# Designing a Helical Minibinder Against RecX

A protein surface that mixes hydrophobic and charged side chains poses a chemical problem: a binder has to cover the nonpolar groups without stripping water from polar ones that it cannot pair. The bacterial regulatory protein RecX presents such a site, a largely helical surface where leucines and a valine lie among serines, arginines, lysines and a glutamate.

The target sequence: MKTAEGERKAAQRKPATALSTAVRLLSARPYSERKLREKLTRKFSREEIDYAIQRLKDERLLNDRKYAEDFVRARLAARPRTGVALLRDLFQRGVPRTIAQDVVKELAPKESDEKLARELVRRKATHYAGLDEQTRWRRLSSFLARRGFSFDVIQKVLRLPPEGETEE

The starting design, a minibinder of 66 residues: DDDEEERDFEAVARAVERARSREDIRRRLRFARLMIEEFSRSTGPNAPRRARRLKRSYRRFKARLQ

The predicted pose of the binder on its target:
Amino acid sequence: MKTAEGERKAAQRKPATALSTAVRLLSARPYSERKLREKLTRKFSREEIDYAIQRLKDERLLNDRKYAEDFVRARLAARPRTGVALLRDLFQRGVPRTIAQDVVKELAPKESDEKLARELVRRKATHYAGLDEQTRWRRLSSFLARRGFSFDVIQKVLRLPPEGETEE
Amino acid sequence: DDDEEERDFEAVARAVERARSREDIRRRLRFARLMIEEFSRSTGPNAPRRARRLKRSYRRFKARLQ
């Protein structure tokens, strides 16, 4: 009476829909469209998922650009981040490339990267004080590259290695 | 006890009750509206009761936005 009857009742109950499942997921945390589709694909057909996604977009409850903006703002509020690192994080979360690039360009422009890079170099400079200028320049550029700074930012922040002559 | 519908209902009902800012309340009310529509179409044995409960919570929190 206990277990067998309970299992029969559970097996006969109506399953959730793609839309109700998507609403539950989004109520708990934000998702990009691609990640939400991945969650739903395990249980629902493409047609059921397309309907749910369209209803959520119509209600402005699913929006990849809004998701990316909120994500970037939260990350930057917590600590400084390079644009390259933010792009990588957005790609991993399923944000379309053009949306991710647009959002990062708007919210984390290269000028912010330059300021961060200069601060990191200033803090790191004494670490390499015993090295010649060319070696120090190579070490600092590699350090910035590993942290995700673009070549343009690295070149601007470090300038070319000194050659023993002053600028003309 | 019910199935995945009960889990979905509880999640949305809890989210509506936890809303803190006016913007968050508006977002949660949109989730509740979608779920009310879904339960109104469902043939599950508890779906009509869940739809009525969400409608009451919806009206209460919508009134707080005034």

All structures and binding effects here are predicted by computation, and none is measured in the laboratory.

The binder approaches with two helices. From helix 1, D8 forms a salt bridge with target R24, and A11 rests against the same arginine. From helix 2, F31 meets target V23, L26 and L61, while E37 pairs with target R55. Each mutant is made from the running best and compared with it, beginning with this design.

## 1. E37→D

For the E37→D mutant, predicted affinity stays about level with the running best. The glutamate on binder helix 2 reaches target R55, whereas aspartate, with the same charge but one methylene fewer, finds no stable partner. That salt bridge appears to contribute little on balance, as is common for ion pairs competing with water. The starting design stays.

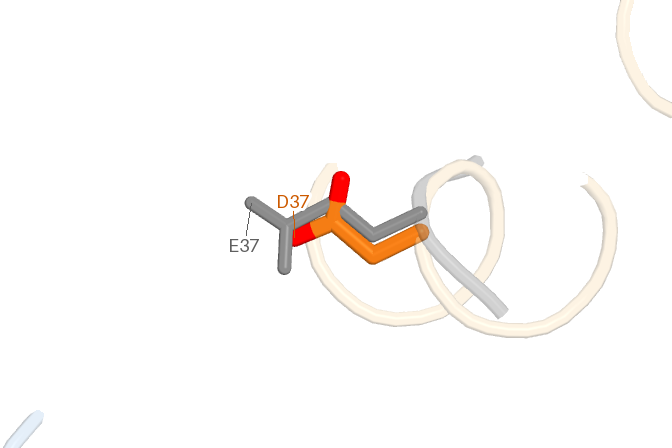
Binder E37→D, with the old binder overlaid on the new pose, the old side chain gray and the new orange; target residues, blue in close-ups, are too distant to appear here. Dashes in these pictures mark polar contacts in a single prediction; some don't hold up in repeat predictions, and the text doesn't count them.

## 2. D1→A

Mutant D1→A shows no real change in computed affinity. At the binder's N-terminus, aspartate only grazes target R13, and alanine settles against it. A small contact at a presumably mobile chain end seems to be worth little, and the mutation is not kept.

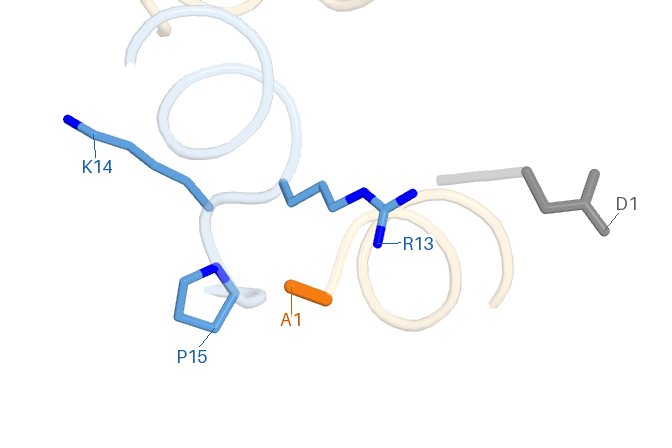
Binder D1→A near target R13, K14 and P15, with the old binder overlaid on the new pose.

## 3. A15→G

Incorporating A15→G is predicted to boost affinity. The alanine on binder helix 1 lies at the edge of contact with target S27, and glycine makes no lasting contact. Elsewhere, binder D1 and E5 come to rest against target R13 and K14, respectively. Glycine usually destabilizes a helix, so this gain is surprising. Removing the methyl group may let the binder settle differently, but the local contacts do not explain the result. This mutant becomes the running best.

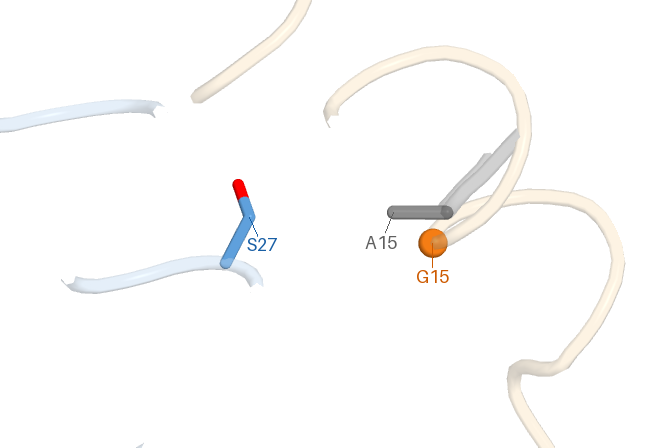
Binder A15→G beside target S27.

## 4. D1→S

Introducing D1→S leaves modelled binding essentially intact. Aspartate lies against target R13, while serine merely brushes target R13 and P15. Binder E4 also loses a salt bridge to target K43, and binder E5 leaves target K14. These contacts near the N-terminus therefore look dispensable. The running best is unchanged.

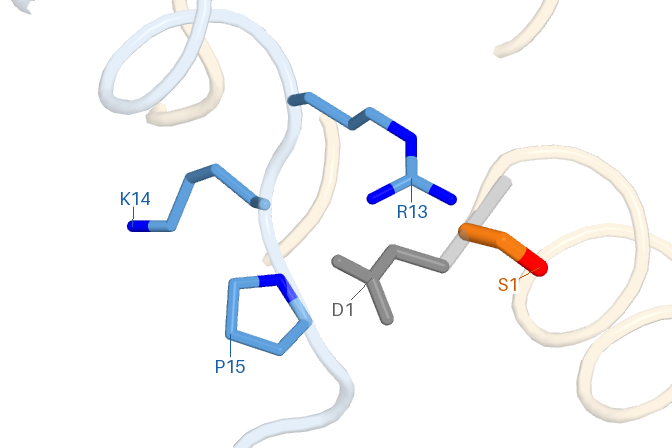
Binder D1→S with target R13, K14 and P15.

## 5. D1→E + R28→L

The prediction for D1→E + R28→L is a loss in affinity. Glutamate at the binder's terminus gives up the contact with target R13. On helix 2, arginine donates a hydrogen bond to the backbone of target S27, whereas leucine can only lean against that residue. The tolerance of position 1 so far casts suspicion on leucine, perhaps a poor neighbour for these polar groups, but the pair does not separate the two effects. Neither mutation is kept.

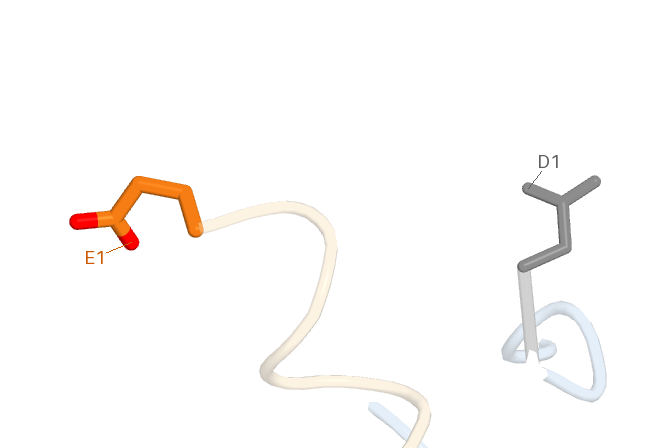
Binder D1→E, with the old binder overlaid on the new pose and no target residue near enough to draw.

## 6. D1→G

For the D1→G mutant, computed affinity holds roughly steady. The contact with target R13 gives way to a hydrogen bond between the backbones of binder G1 and target K14, while binder E5 loses touch with that lysine. The terminus seems able to adopt several arrangements of similar value. The running best retains D1.

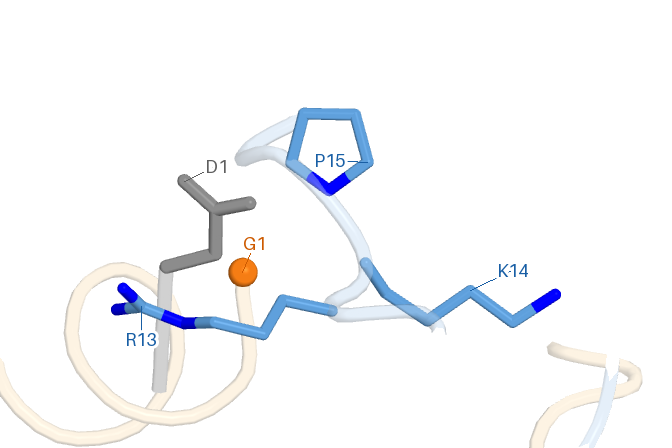
Binder D1→G alongside target R13, K14 and P15.

## 7. F31→N + E37→F

Mutant F31→N + E37→F shows a large loss in predicted affinity. In the running best, binder F31 covers target V23, L26 and L61, and binder E37 pairs with target R55. The mutant cannot be placed reliably on the target, so its contacts are unknown. In the earlier pose, a small polar amide would face the hydrophobic patch, and an aromatic ring would replace a salt bridge partner. Since E37→D loses that bridge harmlessly, asparagine is the likelier cause, although the new ring may also interfere. Both mutations are discarded.

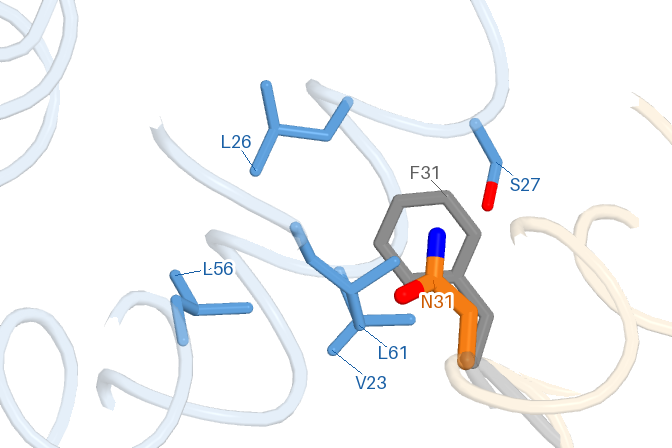
Binder F31→N, with the mutant overlaid on the earlier design's pose, beside target V23, L26, S27, L56 and L61.

## 8. T43→K

Incorporating T43→K is not expected to alter affinity appreciably. This threonine sits in a binder loop and just reaches target K14. The lysine replacing it finds no consistent partner, and binder D1 slips off target R13. Adding positive charge here probably matters little because the side chain can remain in solvent. The mutation is not carried forward.

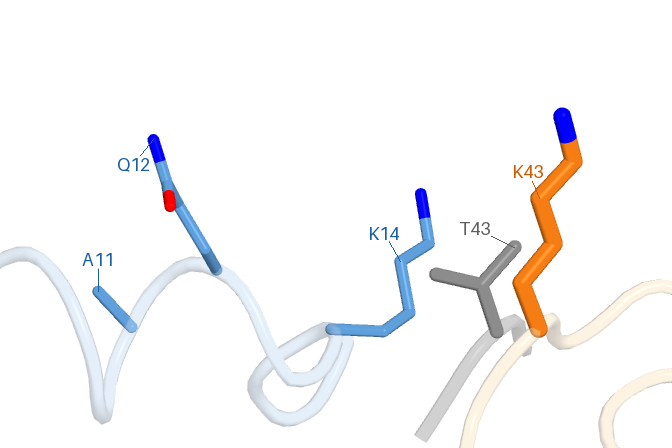
Binder T43→K near target residues A11, Q12 and K14.

## 9. E4→R

Introducing E4→R leaves predicted binding about where it is. On binder helix 1, glutamate accepts a hydrogen bond from the backbone of target A16 and pairs with target K43. Arginine keeps only a glancing contact with A16. Binder D8 loses its hydrogen bond to target S20, and binder D1 and E5 leave target R13 and K14, while binder F31 gains contact with target S27. Either that gain compensates, or the lost interactions are worth little more than hydration. The running best keeps E4.

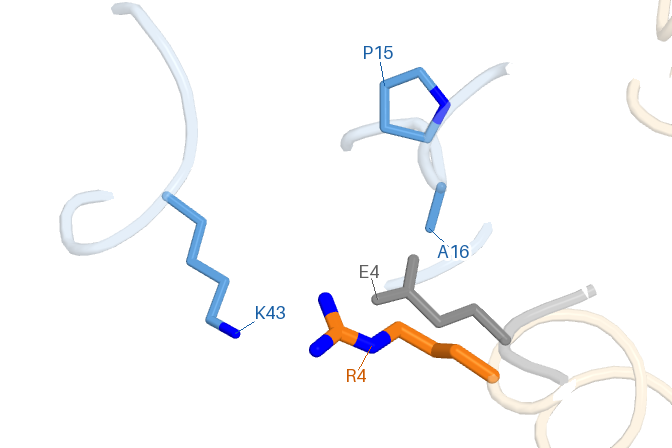
Binder E4→R with target P15, A16 and K43.

## 10. M35→Q

For M35→Q, the calculation points to a gain in affinity. Methionine on binder helix 2 lies across target S20 and V23. Glutamine gives up the close contact with valine, but stays against S20 and forms a hydrogen bond to it. Binder E38 also closes in on that serine, while binder D1, E4 and E5 lose contacts with target R13, A16 and K14. An amide plausibly suits a serine neighbour better than a thioether of similar reach does. The new running best carries A15→G + M35→Q.

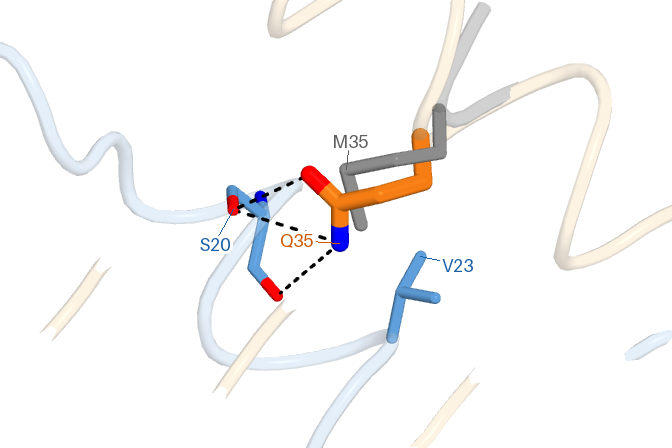
Binder M35→Q beside target S20 and V23.

## 11. F31→L

For the F31→L mutant, predicted affinity rises. Leucine on binder helix 2 engages the same target residues as phenylalanine, V23, L26 and L61, and binder E23 gains a salt bridge with target K66. With the hydrophobic partners unchanged, the difference may lie in shape: a compact aliphatic side chain could nest among them better than a flat ring and allow the helix to adjust. F31→L joins the running best.

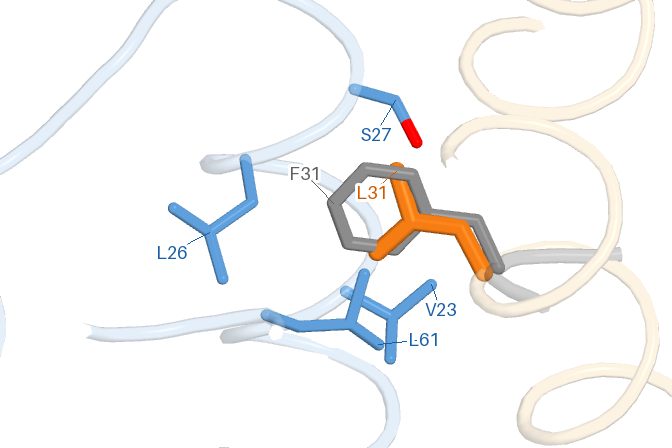
Binder F31→L among target V23, L26, S27 and L61.

## 12. A11→G

Mutant A11→G suffers a large loss in computed affinity. Alanine on binder helix 1 sits against target R24, but glycine loses that contact and only skims target S27. Binder L31 and Q35 gain contacts with target S27 and V23, and binder R7 and R30 move away from like charges, yet none of this compensates. The methyl group probably supports both the helix and a snug fit against the arginine. Compare position 15, where the same substitution removes a methyl that scarcely meets the target. A11 stays.

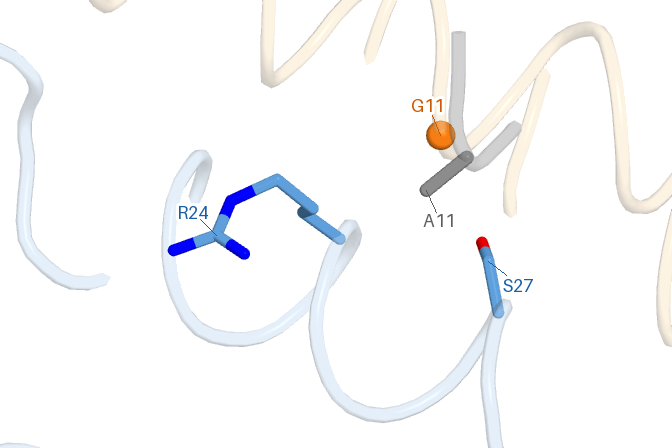
Binder A11→G with target R24 and S27.

## 13. Q35→H

Incorporating Q35→H is predicted to reduce affinity sharply. In the current running best, glutamine has only light contact with target S20 and V23. Histidine grazes V23 alone, and the whole binder shifts. Binder V12, R30 and L34 gain contacts with target S27, R60 and L61, while binder E4 and D8 lose their polar links to target K43 and S20. A rigid ring may not fit a space that accepts flexible glutamine or methionine, so even a lightly engaged position can be restrictive. Q35 is retained.

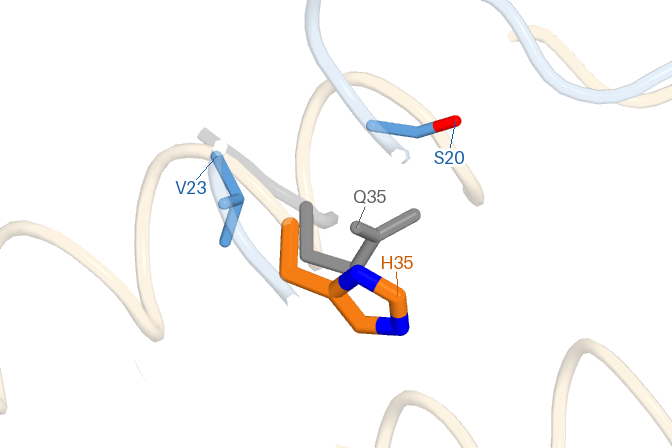
Binder Q35→H near target S20 and V23.

## 14. R30→K

Introducing R30→K leaves modelled binding much the same. On binder helix 2, both side chains donate a hydrogen bond to the backbone of target E59 and lie along target L61. Lysine also avoids the close approach to positively charged target R60, without evident benefit, which suggests that the repulsion is mild. The running best keeps R30.

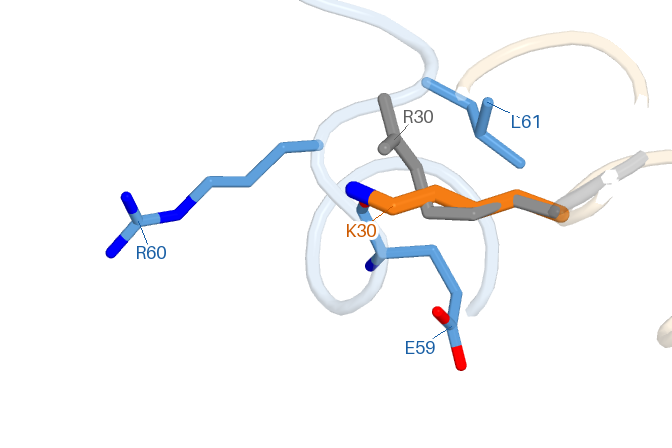
Binder R30→K beside target E59, R60 and L61.

## 15. R27→F + R28→H

The prediction for R27→F + R28→H is a gain in affinity. Binder R27 only just reaches target L26 and L61, whereas phenylalanine rests against L61. Histidine at position 28 keeps contact with target S27 but lacks the arginine's backbone hydrogen bond, so that bond is evidently not essential.

Further along helix 2, binder R30 gains a hydrogen bond to the backbone of target R60, and binder L31 and L34 add contacts with target S27 and L61. On helix 1, D8 loses its close packing against target R24. Fuller coverage of the hydrophobic patch is a reasonable explanation, but neither mutation can be credited alone. Both enter the running best.

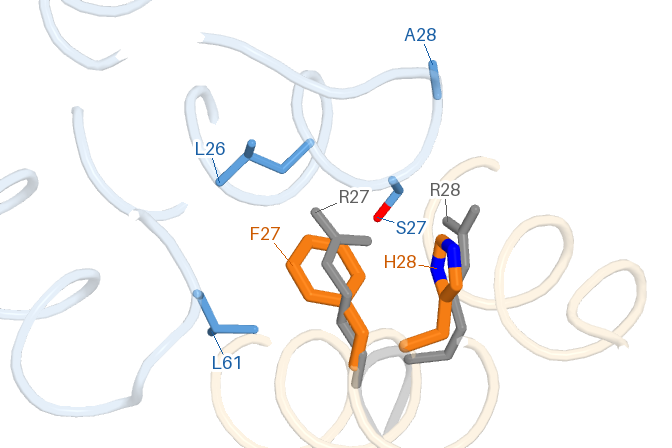
Binder R27→F + R28→H with target L26, S27, A28 and L61.

## 16. V12→L + E37→A

For the V12→L + E37→A mutant, predicted affinity falls steeply. Valine on binder helix 1 hardly meets target V23 and S27, and the longer leucine presses against both. Alanine at position 37 abandons the salt bridge to target R55. Binder D8 regains its packing against target R24, but binder L34 leaves target L61. Since E37→D tolerates losing the bridge, leucine may be wedging the interface apart, although this pair cannot establish that. Neither mutation is kept.

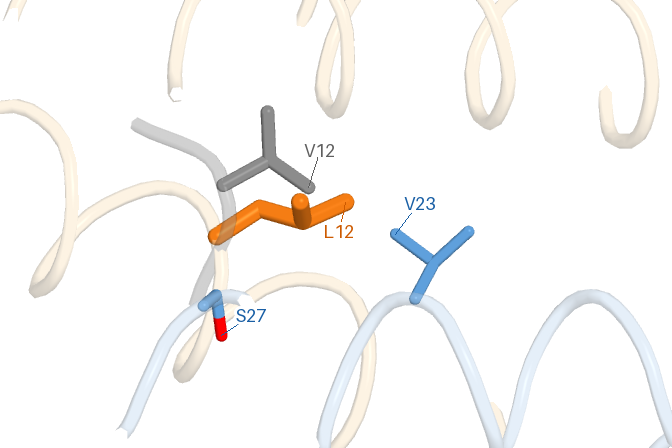
Binder V12→L beside target V23 and S27.

## 17. R7→Q

Mutant R7→Q shows no appreciable change in computed affinity. Arginine on binder helix 1 lies near the like charge of target R24, and neutral glutamine makes only faint contact with it. As at position 30, relieving an apparent repulsion brings no clear benefit, perhaps because water and nearby acidic groups already screen it. The running best stands.

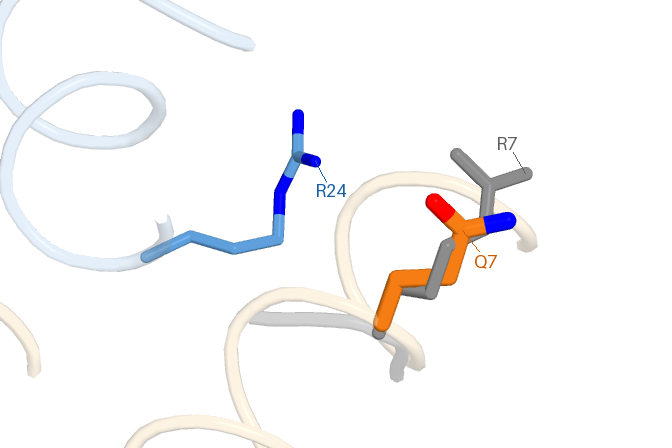
Binder R7→Q next to target R24.

## 18. L31→I

Incorporating L31→I is expected to reduce affinity greatly. Leucine on binder helix 2 contacts target V23, L26, S27 and L61, while isoleucine retains only V23 and L61. The two side chains are isomers, but isoleucine branches nearer the backbone, which restricts its conformations in a helix. It probably cannot spread across the patch as leucine does. The mutation is rejected.

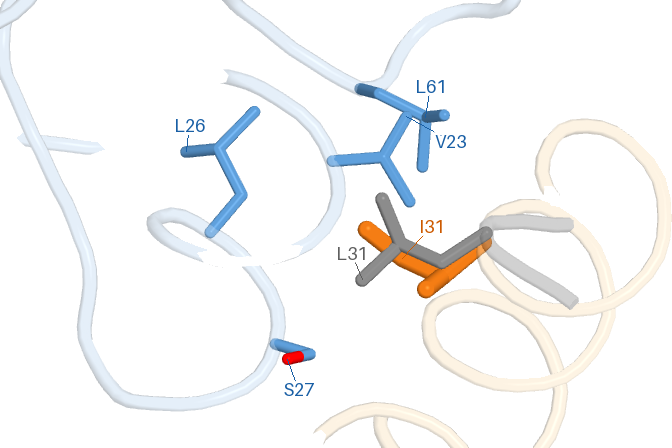
Binder L31→I among target V23, L26, S27 and L61.

## The final design and what RecX wants from a binder

The overall best carries A15→G + R27→F + R28→H + F31→L + M35→Q. It is predicted to bind far better than the starting design, and its interface is modelled with confidence.

Its sequence: DDDEEERDFEAVARGVERARSREDIRFHLRLARLQIEEFSRSTGPNAPRRARRLKRSYRRFKARLQ

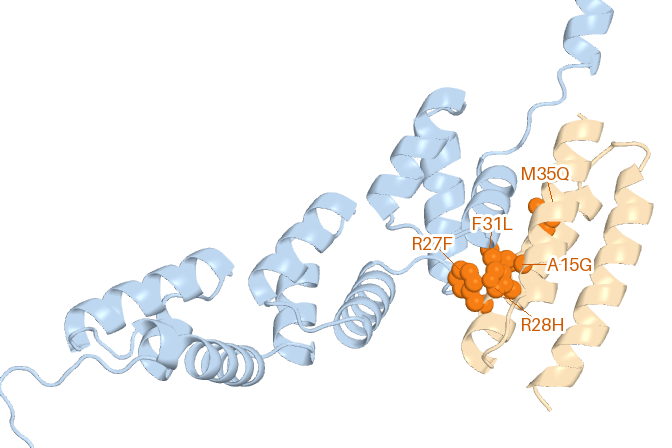
The whole final complex, with the target pale blue, the binder pale orange and the side chains that differ from the start as orange spheres.

The predictions favor a closely fitted hydrophobic centre on binder helix 2, covering target V23, L26 and L61. Leucine is the best residue tried at position 31, flanked by L34 and by F27, which is favored together with H28. Around this centre, polar groups meet polar partners. Arginine or lysine at binder position 30 reaches the backbone of target E59, E38 forms hydrogen bonds with target T17 and S20, and binder D8, E23 and E37 pair with target R24, K66 and R55. The E37 bridge appears dispensable, while D8, E23, L34 and E38 are never mutated, so their importance is inferred from contacts alone.

The predictions also favor alanine at binder position 11, against target R24, along with glycine at 15 and glutamine at 35, although these last two make no firm target contact in the final model. They disfavor isoleucine at 31, glycine at 11 and histidine at 35. Asparagine at 31 and leucine at 12 or 28 are suspect, on the evidence of paired mutations only. The charge changes tried singly at binder positions 1, 4, 7 and 43 make little difference, so predicted affinity seems to depend more on shape at the centre of this interface than on charge at its rim.